A single loop asparagine touched more of the starting antibody than any other residue of the target did. The target was a bacterial HicA family toxin, from a type II toxin-antitoxin system. Around that asparagine lay a polar, partly basic loop, a second loop containing a methionine, and helix residues offering a phenylalanine and a leucine. Structures and verdicts here all came from computation, with each binding call resting on a predicted interface score and none on a measurement.

Target sequence: MMIPKNLSGPELLKILAPFGYEVVRQKGSHIRIKTNRNGSHSETIPNHKPLREGTLHKILKNIADHFGMKKQDLEKLLFDNK

Starting antibody, heavy and light variable domains: VH: EVQLQQSGPVLVKPGASVKISCKASGYDFAFWSIHWVRQSNGKSLEWIGRIFPLTGSTSYKHNFKDKASLTVDKSSSTAYMELHSLTSEDSAVYYCARGPADYWGQGTTLTVSS VL: QAVVTQESALTTSPGETVTLTCRSSTGAITEGDNPNWVQEKPDHLFTGLIAGASDRLPGVPARFSGSLIGDKAALTITGAQTEDEAIYFCALYINGQLVFGGGTKLTVL

Computed backbone of the complex, before any changes:
Amino acid sequence: MMIPKNLSGPELLKILAPFGYEVVRQKGSHIRIKTNRNGSHSETIPNHKPLREGTLHKILKNIADHFGMKKQDLEKLLFDNK
Amino acid sequence: EVQLQQSGPVLVKPGASVKISCKASGYDFAFWSIHWVRQSNGKSLEWIGRIFPLTGSTSYKHNFKDKASLTVDKSSSTAYMELHSLTSEDSAVYYCARGPADYWGQGTTLTVSS
Amino acid sequence: QAVVTQESALTTSPGETVTLTCRSSTGAITEGDNPNWVQEKPDHLFTGLIAGASDRLPGVPARFSGSLIGDKAALTITGAQTEDEAIYFCALYINGQLVFGGGTKLTVL
């Protein structure tokens, strides 16, 4: 598993673009993102660096569940691609 | 724009298998699920299953897991549903729809007649 | 097994506001259930209207709106028109499966 140790919220959002996530609101230290692919799904990402490991894994699990894939497969698609 | 074009109507005998196609255009096929739905008697809709083309992951309604097999060909942006061991009770109009059900194919009429 | 319930039929008149409802046997409908509204017109023409409870799809007239009201999902047609005569299905995404209601036949007289 090759998740970057120093990943920021904004960097995660950029990596999630192929899944259709866009910012719908920014309020203080939090970014609200939403995709309409496969149905509506929203996540809140802390706007700081680095994202805590537990928070990052929870966000990735929720996204993987929404798209019907295993979290480990999502991680490979996002972080192992070159 | 987003379009889902299904294969034409099918007439088969009981016990046969049939494969219905759903060709998608106008969007990034790999990142959107395809749902399969049938309509009997012109009113009720039954969800059969879905496939996520990027990974090939499938989910089926329990009563359809031995009746239907969902596949995709990403290179042609086409989803397929194969229906097995057909009986007259399987006669219906079958639809593909892009998840979550926003764009629909035109339907494929299946008639199973002895 | 989850059951999605809709009115079987409603009648309205041109210019009136009508609200169709959708209820789940599993409890109050939330945004996480991804309620969708789909219109069926004659000759099996299915068109998505609303996704994600309230997101109107491209090309859908502004008179159609979706919302969550109490425990239910709702489709409201503000200023109904004769071409709105159709069958309307609610669909919920429950435990990774799409569950349809029985459909509401809307008559516009």
């Amino acid at each position: 598993m090759m998740i970057p140790k120093n990943l920021s919220g904004p960097e995660l959002l950029k990596i999630l673009a192929p899944f259709g996530y866009e910012v719908v609101r920014q309020k203080g230290s939090h970014i609200r993102i939403k995709t309409n692919r496969n149905g509506s799904h929203s996540e809140t990402i802390p706007n700081h660096k680095p994202l805590r490991e537990g928070t990052l894994h929870k966000i990735l699990k929720n996204i993987a569940d929404h798209f019907g894939m295993k979290k480990q497969d999502l991680e490979k698609l996002l972080f192992d691609n070159k | 724009e987003v379009q889902l074009q299904q294969s034409g109507p099918v007439l088969v005998k009981p016990g046969a298998s049939v494969k219905i196609s759903c060709k998608a255009s106008g969007y990034d096929f790999a990142f959107w699920s395809i749902h399969w739905v049938r309509q009997s008697n012109g009113k009720s809709l039954e969800w059969i299953g879905r496939i996520f083309p990027l990974t090939g992951s499938t989910s089926y309604k329990h009563n359809f897991k031995d009746k239907a097999s969902l596949t995709v060909d990403k290179s042609s942006s086409t989803a397929y549903m194969e229906l097995h061991s057909l009986t007259s009770e399987d006669s219906a109009v079958y639809y593909c729809a892009r998840g979550p059900a926003d764009y629909w194919g035109q339907g494929t009429t299946l008639t199973v007649s002895s | 097994q989850a059951v999605v319930t809709q009115e079987s039929a409603l009648t309205t008149s041109p210019g009136e506001t009508v609200t169709l409802t959708c209820r789940s046997s599993t409890g109050a409908i939330t945004e996480g259930d991804n309620p969708n509204w789909v219109q069926e017109k004659p000759d099996h023409l299915f068109t998505g209207l609303i996704a994600g409870a309230s997101d109107r799809l491209p090309g859908v007239p502004a008179r159609f709106s979706g919302s969550l009201i109490g425990d239910k999902a709702a489709l409201t047609i503000t200023g109904a028109q004769t071409e709105d005569e159709a069958i309307y299905f609610c669909a919920l995404y429950i435990n990774g499966q799409l569950v349809f209601g029985g459909g509401t036949k809307l008559t516009v007289l």

Numbering runs sequentially along each chain. In the starting model, heavy-chain Ser33 hydrogen-bonded to the target's Asn38 through both its backbone and its side chain. Heavy-chain Phe31 packed against target Pro18, Phe19 and Arg37, while heavy-chain Phe52 covered target Asn38, Phe67 and Met69. On the light chain, Asn34 met target Gly39 and Ser40, and Asp55 formed a salt bridge with target Lys34. This antibody was the first reference.

### Variant 1: heavy-chain F31N

Were the binder to take on F31N, the predicted result would be a large loss of binding. In CDR-H1, Phe31 had packed on target Pro18, Phe19 and Arg37; with Asn31 the model found no placement it could trust. A small polar side chain probably could not replace the aromatic surface. The reference stayed as it was.

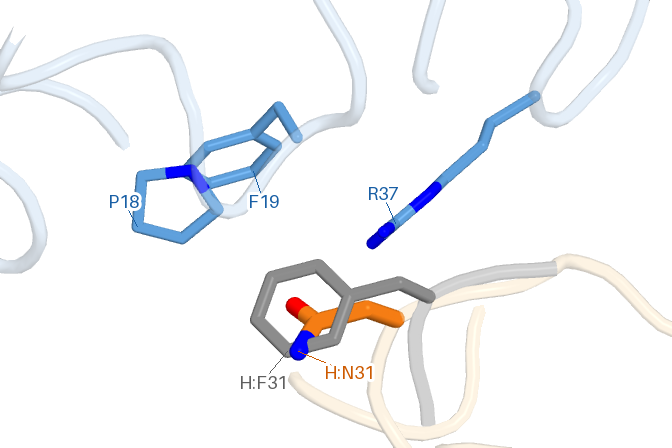
Heavy-chain F31N, old side chain in gray and new one in orange, with target Pro18, Phe19 and Arg37 in blue. Each close-up shows one of several predicted models, with close polar atoms joined by dashes; the discussion ignores those that don't recur across predictions.

### Variant 2: heavy-chain F52N

Predicted affinity class for F52N: severely compromised. CDR-H2 Phe52 had packed on target Asn38, Phe67 and Met69, and the mutation again left no dependable pose. The likely reason was lost hydrophobic surface opposite Phe67 and Met69. The starting antibody remained the reference.

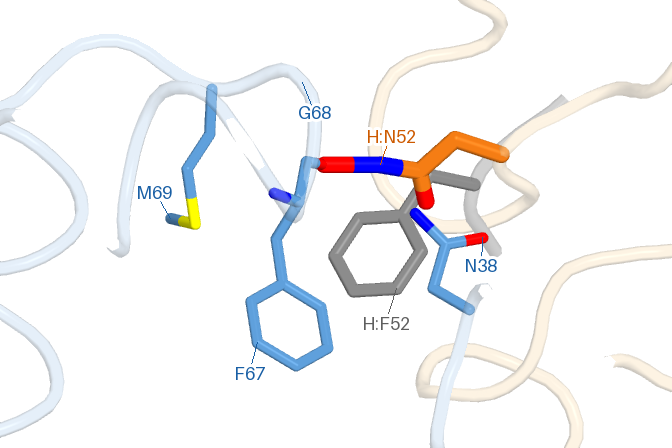
Heavy-chain F52N beside target Asn38, Phe67, Gly68 and Met69.

### Variant 3: heavy-chain F31W

F31W: predicted to make about no change in binding. Trp31 kept the packing of Phe31 on target Pro18, Phe19 and Arg37. Nearby, contact with target Met69 passed from heavy-chain Thr55 to Ser57. One aromatic ring system apparently served as well as the other. With no gain, the mutation was not carried forward.

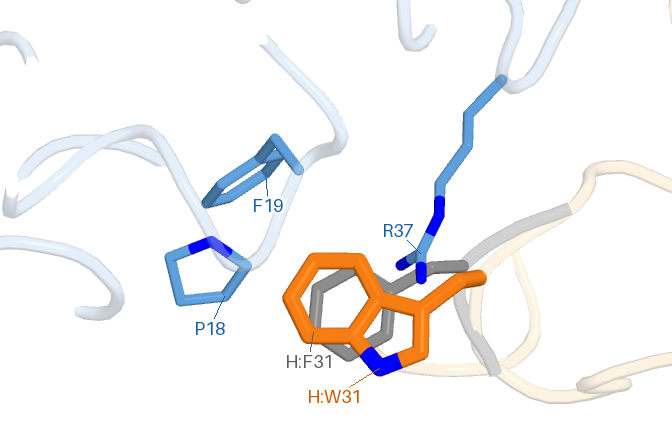
Heavy-chain F31W beside target Pro18, Phe19 and Arg37.

### Variant 4: light-chain G52Y

The model said G52Y weakened the interface with the target. Gly52, in CDR-L2, had only grazed target Ser40. Tyr52 packed on target Gly39 and hydrogen-bonded to the backbone of target Asn36, so the contacts alone did not explain the loss; the added bulk may have carried a cost they do not show. The reference was kept.

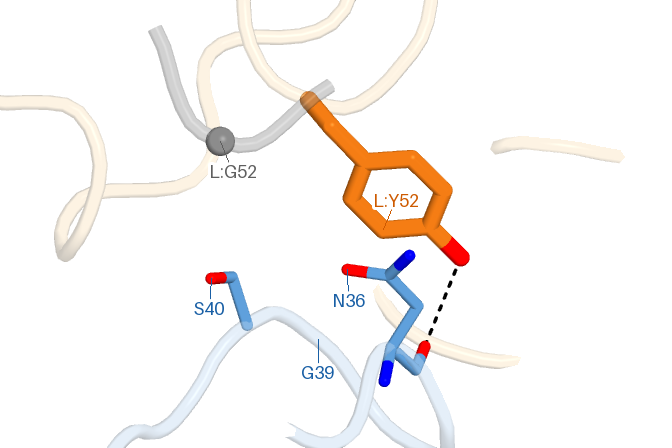
Light-chain G52Y beside target Asn36, Gly39 and Ser40.

### Variant 5: light-chain N34D

The entry for N34D listed its predicted effect on binding as strongly unfavorable. Asp34, in CDR-L1, kept the hydrogen bond to the backbone of target Ser40 but lost the packing on target Gly39. The whole pose shifted: heavy-chain Arg50 gained a hydrogen bond to target Asn38, while heavy-chain Ser57 lost its bond to the Gly68 backbone. The new negative charge may have disfavored the original arrangement. The reference did not change.

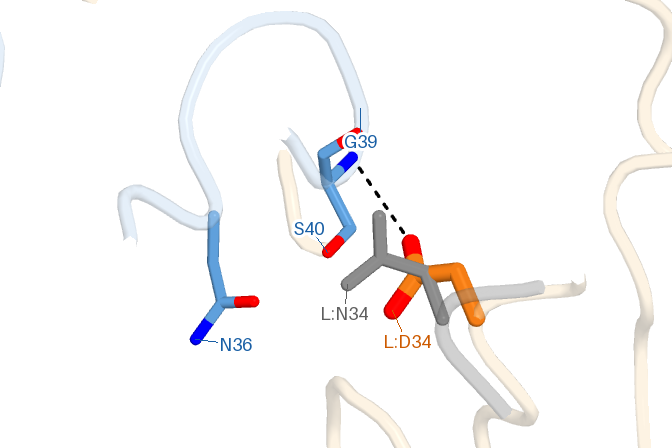
Light-chain N34D beside target Asn36, Gly39 and Ser40, with the old binder laid onto the new pose.

### Variant 6: heavy-chain S57T

Introduced into the binder, S57T gave a predicted affinity that was improved. Ser57, in CDR-H2, had hydrogen-bonded to the backbone of target Gly68; Thr57 packed on Gly68 instead. The extra methyl group probably offered useful contact surface while the side chain stayed small. S57T was carried forward into a new reference.

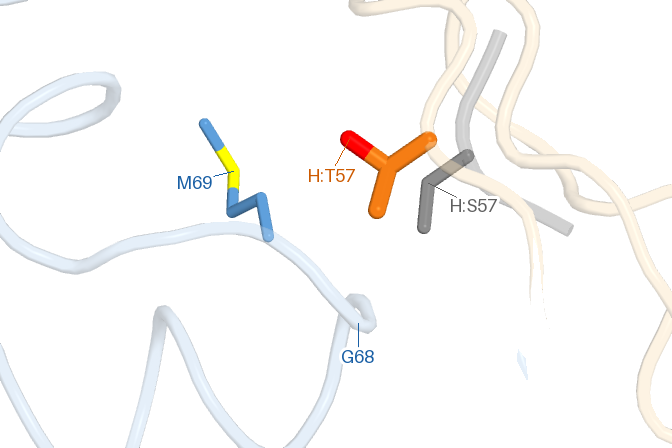
Heavy-chain S57T beside target Gly68 and Met69.

### Variant 7: light-chain I94H

Were the updated binder to take on I94H, the predicted result would be a loss of binding. Neither Ile94 nor His94, in CDR-L3, held a steady contact with the target. Elsewhere, heavy-chain Phe31 lost target Arg37 and heavy-chain Phe52 lost Met69, although light-chain Asp55 gained a hydrogen bond to Asn36. Any effect was therefore indirect, and its cause unclear. The S57T reference stood.

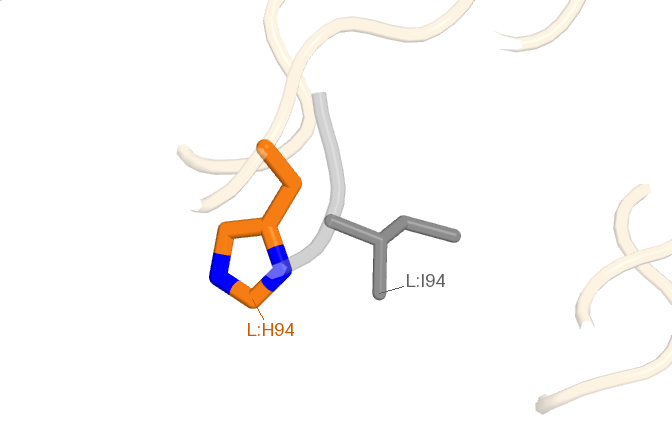
Light-chain I94H, with no target residue close enough to be drawn.

### Variant 8: heavy-chain F31R/S33E/F52V/G99W

Predicted affinity class for F31R/S33E/F52V/G99W: severely compromised. The reference had Phe31 on target Pro18, Phe19 and Arg37, Ser33 bonded to Asn38, and Phe52 on Phe67 and Met69; Gly99, in CDR-H3, made only slight contact with Asn38 and Gly39. None of the replacements had a reliable placement. Putting Arg31 where Phe31 had met target Arg37 risked charge repulsion, but the mutations came together and their shares could not be separated. The reference held.

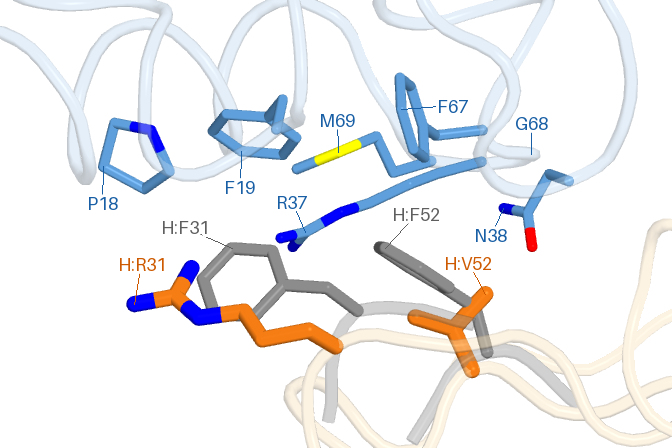
Heavy-chain F31R and F52V, laid onto the earlier design's pose, beside target Pro18, Phe19, Arg37, Asn38, Phe67, Gly68 and Met69.

### Variant 9: heavy-chain W32Q/G99Q with light-chain N34Y/G52V

W32Q/G99Q/N34Y/G52V: predicted to be a worse binder. Gln99 hydrogen-bonded to target Asn38, side chain and backbone, and Tyr34 bonded to target His66. Against that, Gln32 kept only a faint version of Trp32's packing on target Asn36 and Arg37, Tyr34 gave up Gly39 and Ser40, and Val52 still hardly met Ser40. Losing the aromatic ring at position 32 may have hurt, though the set did not isolate it. Nothing was carried forward.

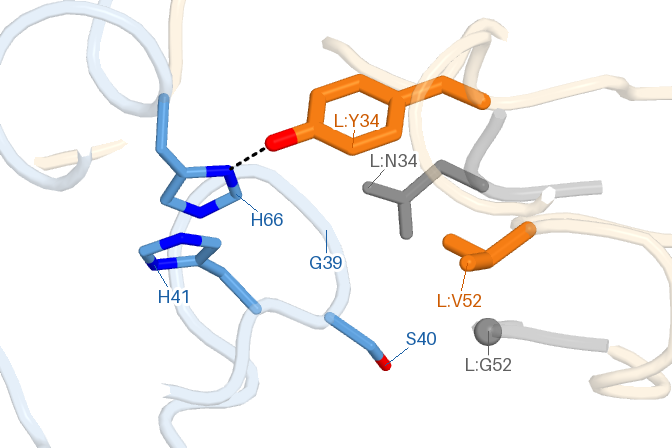
Light-chain N34Y and G52V beside target Gly39, Ser40, His41 and His66.

### Variant 10: heavy-chain L54F

The model said L54F greatly weakened the interface with the target. CDR-H2 Leu54 had packed on target Phe19 and Leu77; Phe54 kept Leu77 but lost Phe19, which heavy-chain Phe52 then contacted. The larger, rigid ring probably fitted less well than leucine. The reference was unchanged.

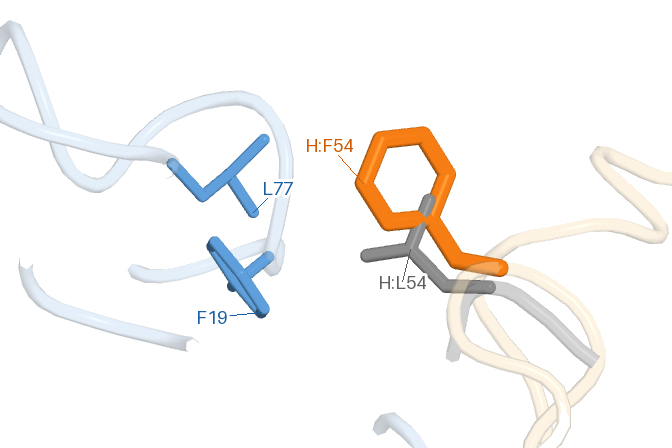
Heavy-chain L54F beside target Phe19 and Leu77.

### Variant 11: heavy-chain G99L

The entry for G99L listed its predicted effect on binding as strongly unfavorable. Leu99 packed on target Asn38, where Gly99 had made only slight contact. The pose moved, however, and heavy-chain Ser33 lost its backbone hydrogen bond to Asn38, while heavy-chain Phe31 lost Arg37. A greasy side chain was probably a poor partner for polar Asn38. Gly99 stayed in the reference.

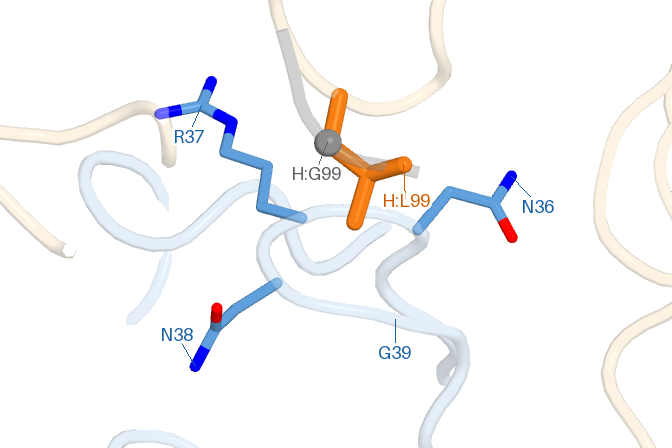
Heavy-chain G99L beside target Asn36, Arg37, Asn38 and Gly39, with the old binder laid onto the new pose.

### Variant 12: heavy-chain G99R

Introduced into the binder, G99R gave a predicted affinity that was improved. Arg99 packed on target Asn38 and hydrogen-bonded to the backbones of Asn38 and His66. Heavy-chain Arg50 also gained a bond to the Gly68 backbone, while light-chain Asn34 lost its contacts with Gly39 and Ser40. A long, polar, charged side chain could plausibly do what leucine could not. G99R joined S57T in the reference.

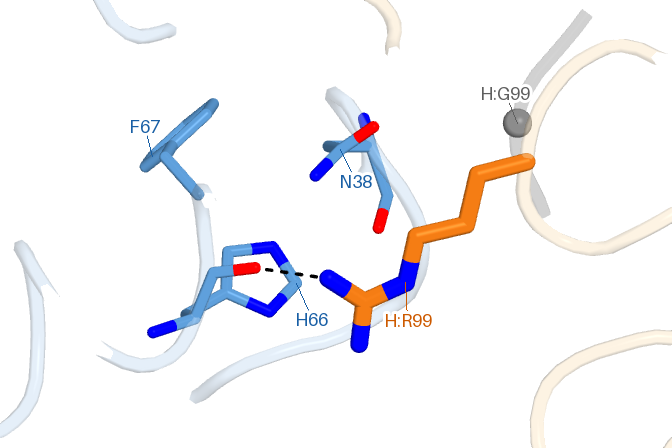
Heavy-chain G99R beside target Asn38, His66 and Phe67.

### Variant 13: heavy-chain D28Q

Were the binder to take on D28Q, the predicted result would be a large loss of binding. Asp28, in CDR-H1, had formed a salt bridge with target Arg37 and packed on it. Gln28 kept only a hydrogen bond, and heavy-chain Phe31 lost its own contact with Arg37. Removing the negative charge was the likeliest cause. Asp28 was retained.

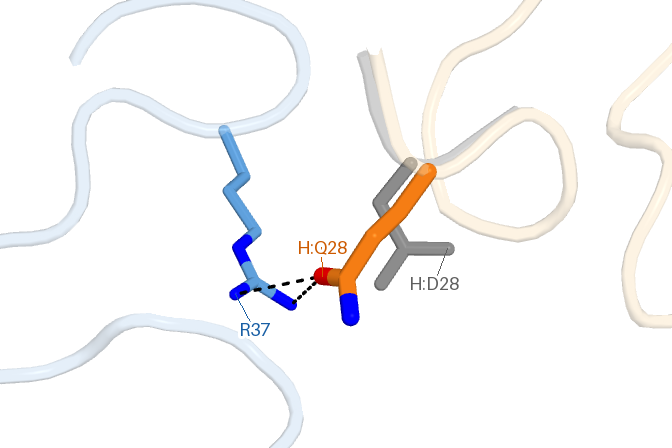
Heavy-chain D28Q beside target Arg37.

### Variant 14: heavy-chain T55L

Predicted affinity class for T55L: severely compromised. Leu55 kept the packing of Thr55 on target Met69 and added Leu77, while heavy-chain Thr57 lost Met69. That one lost contact hardly accounted for so large a drop; leucine's extra bulk may have been poorly tolerated. The reference stayed put.

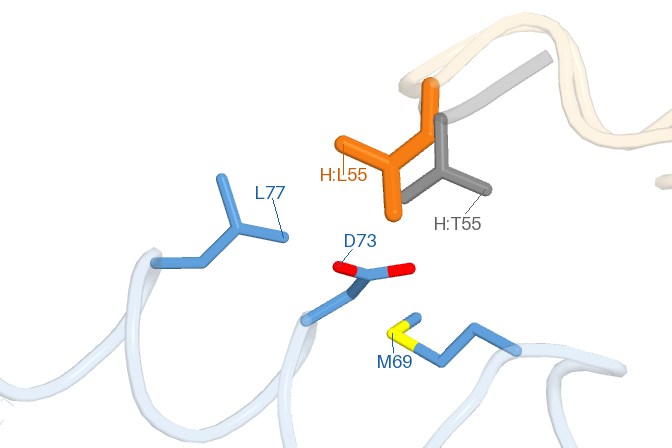
Heavy-chain T55L beside target Met69, Asp73 and Leu77.

### Variant 15: heavy-chain R50W

R50W: predicted to be a much worse binder. In CDR-H2, Arg50 had packed on target Gly68 and hydrogen-bonded to its backbone. Trp50 kept only the packing, and contacts from heavy-chain Asp28 to Arg37 and from Thr57 to Met69 also disappeared. The bulky ring probably could not stand in for arginine's polar reach. Arg50 remained.

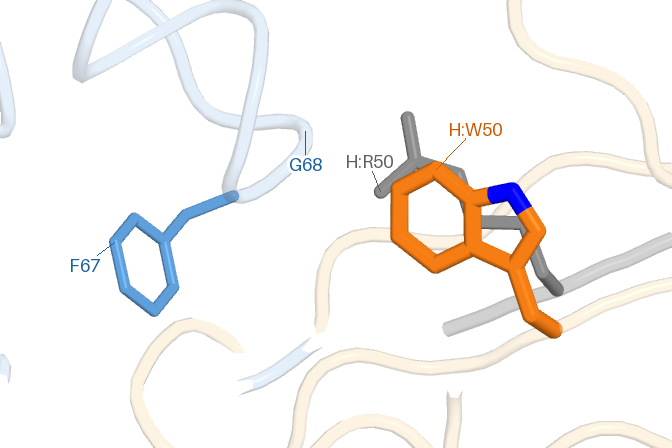
Heavy-chain R50W beside target Phe67 and Gly68.

### Variant 16: heavy-chain S33G

The model said S33G greatly weakened the interface with the target. Ser33 had bonded to target Asn38 through backbone and side chain alike. Gly33 has no side chain to offer, which probably mattered, and no trustworthy pose emerged. Ser33 was kept in the reference.

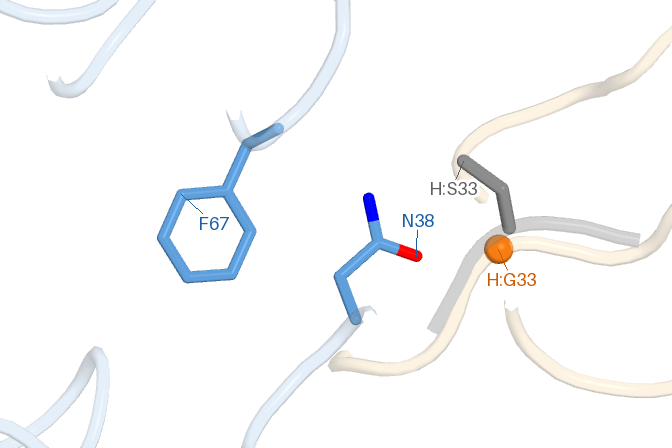
Heavy-chain S33G, laid onto the earlier design's pose, beside target Asn38 and Phe67.

### Variant 17: heavy-chain W32Y/S33N with light-chain Y93D/G96H

The entry for W32Y/S33N/Y93D/G96H listed its predicted effect on binding as favorable. Tyr32 kept target Arg37 and Asn38 but dropped Asn36. Asn33 preserved both hydrogen bonds to Asn38 and added one to the Phe67 backbone. In CDR-L3, His96 newly bonded to the Asp65 backbone and packed on Asp65 and Gly68, whereas position 93 had no steady contact before or after. The added polar contacts may have helped, but no single mutation could be credited. All four entered the reference.

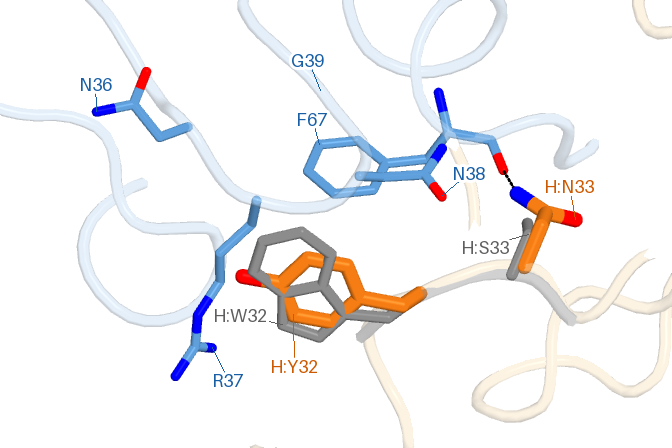
Heavy-chain W32Y and S33N beside target Asn36, Arg37, Asn38, Gly39 and Phe67.

### Final design

The last reference was the best design overall, predicted to bind far better than the starting antibody. It combined heavy-chain W32Y, S33N, S57T and G99R with light-chain Y93D and G96H.

Final antibody, heavy and light variable domains: VH: EVQLQQSGPVLVKPGASVKISCKASGYDFAFYNIHWVRQSNGKSLEWIGRIFPLTGTTSYKHNFKDKASLTVDKSSSTAYMELHSLTSEDSAVYYCARRPADYWGQGTTLTVSS VL: QAVVTQESALTTSPGETVTLTCRSSTGAITEGDNPNWVQEKPDHLFTGLIAGASDRLPGVPARFSGSLIGDKAALTITGAQTEDEAIYFCALDINHQLVFGGGTKLTVL

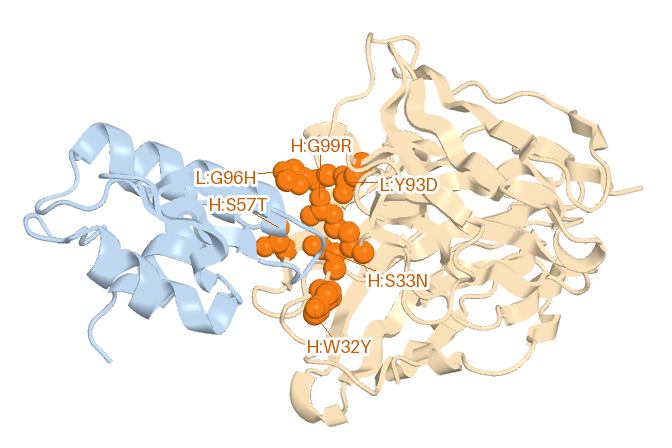
The whole final complex, target in pale blue and binder in pale orange, with the side chains that differ from the start as orange spheres.

### What this target wants from a binder

The predictions favored a heavy-chain-led interface. Against target Pro18, Phe19 and Arg37, position 31 wanted an aromatic: Phe and Trp ranked alike, and Asn failed. Position 28 wanted the negative charge of Asp facing Arg37. Phe52 suited Phe67 and Met69 far better than Asn did.

Around Asn38, position 33 favored a small polar side chain. Ser far outranked Gly, and Asn arrived in an improving set. Arg99 outranked both Gly and Leu, while Gln and Trp there were tried only in losing combinations. Position 32 seemed to suit an aromatic, though Tyr and Gln were each tested only in company.

Elsewhere in CDR-H2, the predictions favored Arg50 over Trp, Leu54 over Phe, Thr55 over Leu and Thr57 over Ser. Added bulk there was a risk, even when it brought a new contact.

On the light chain, they disfavored Asp at position 34, Tyr at 52 and His at 94. His96 looked promising beside Asp65 and Gly68, but its own contribution was never isolated.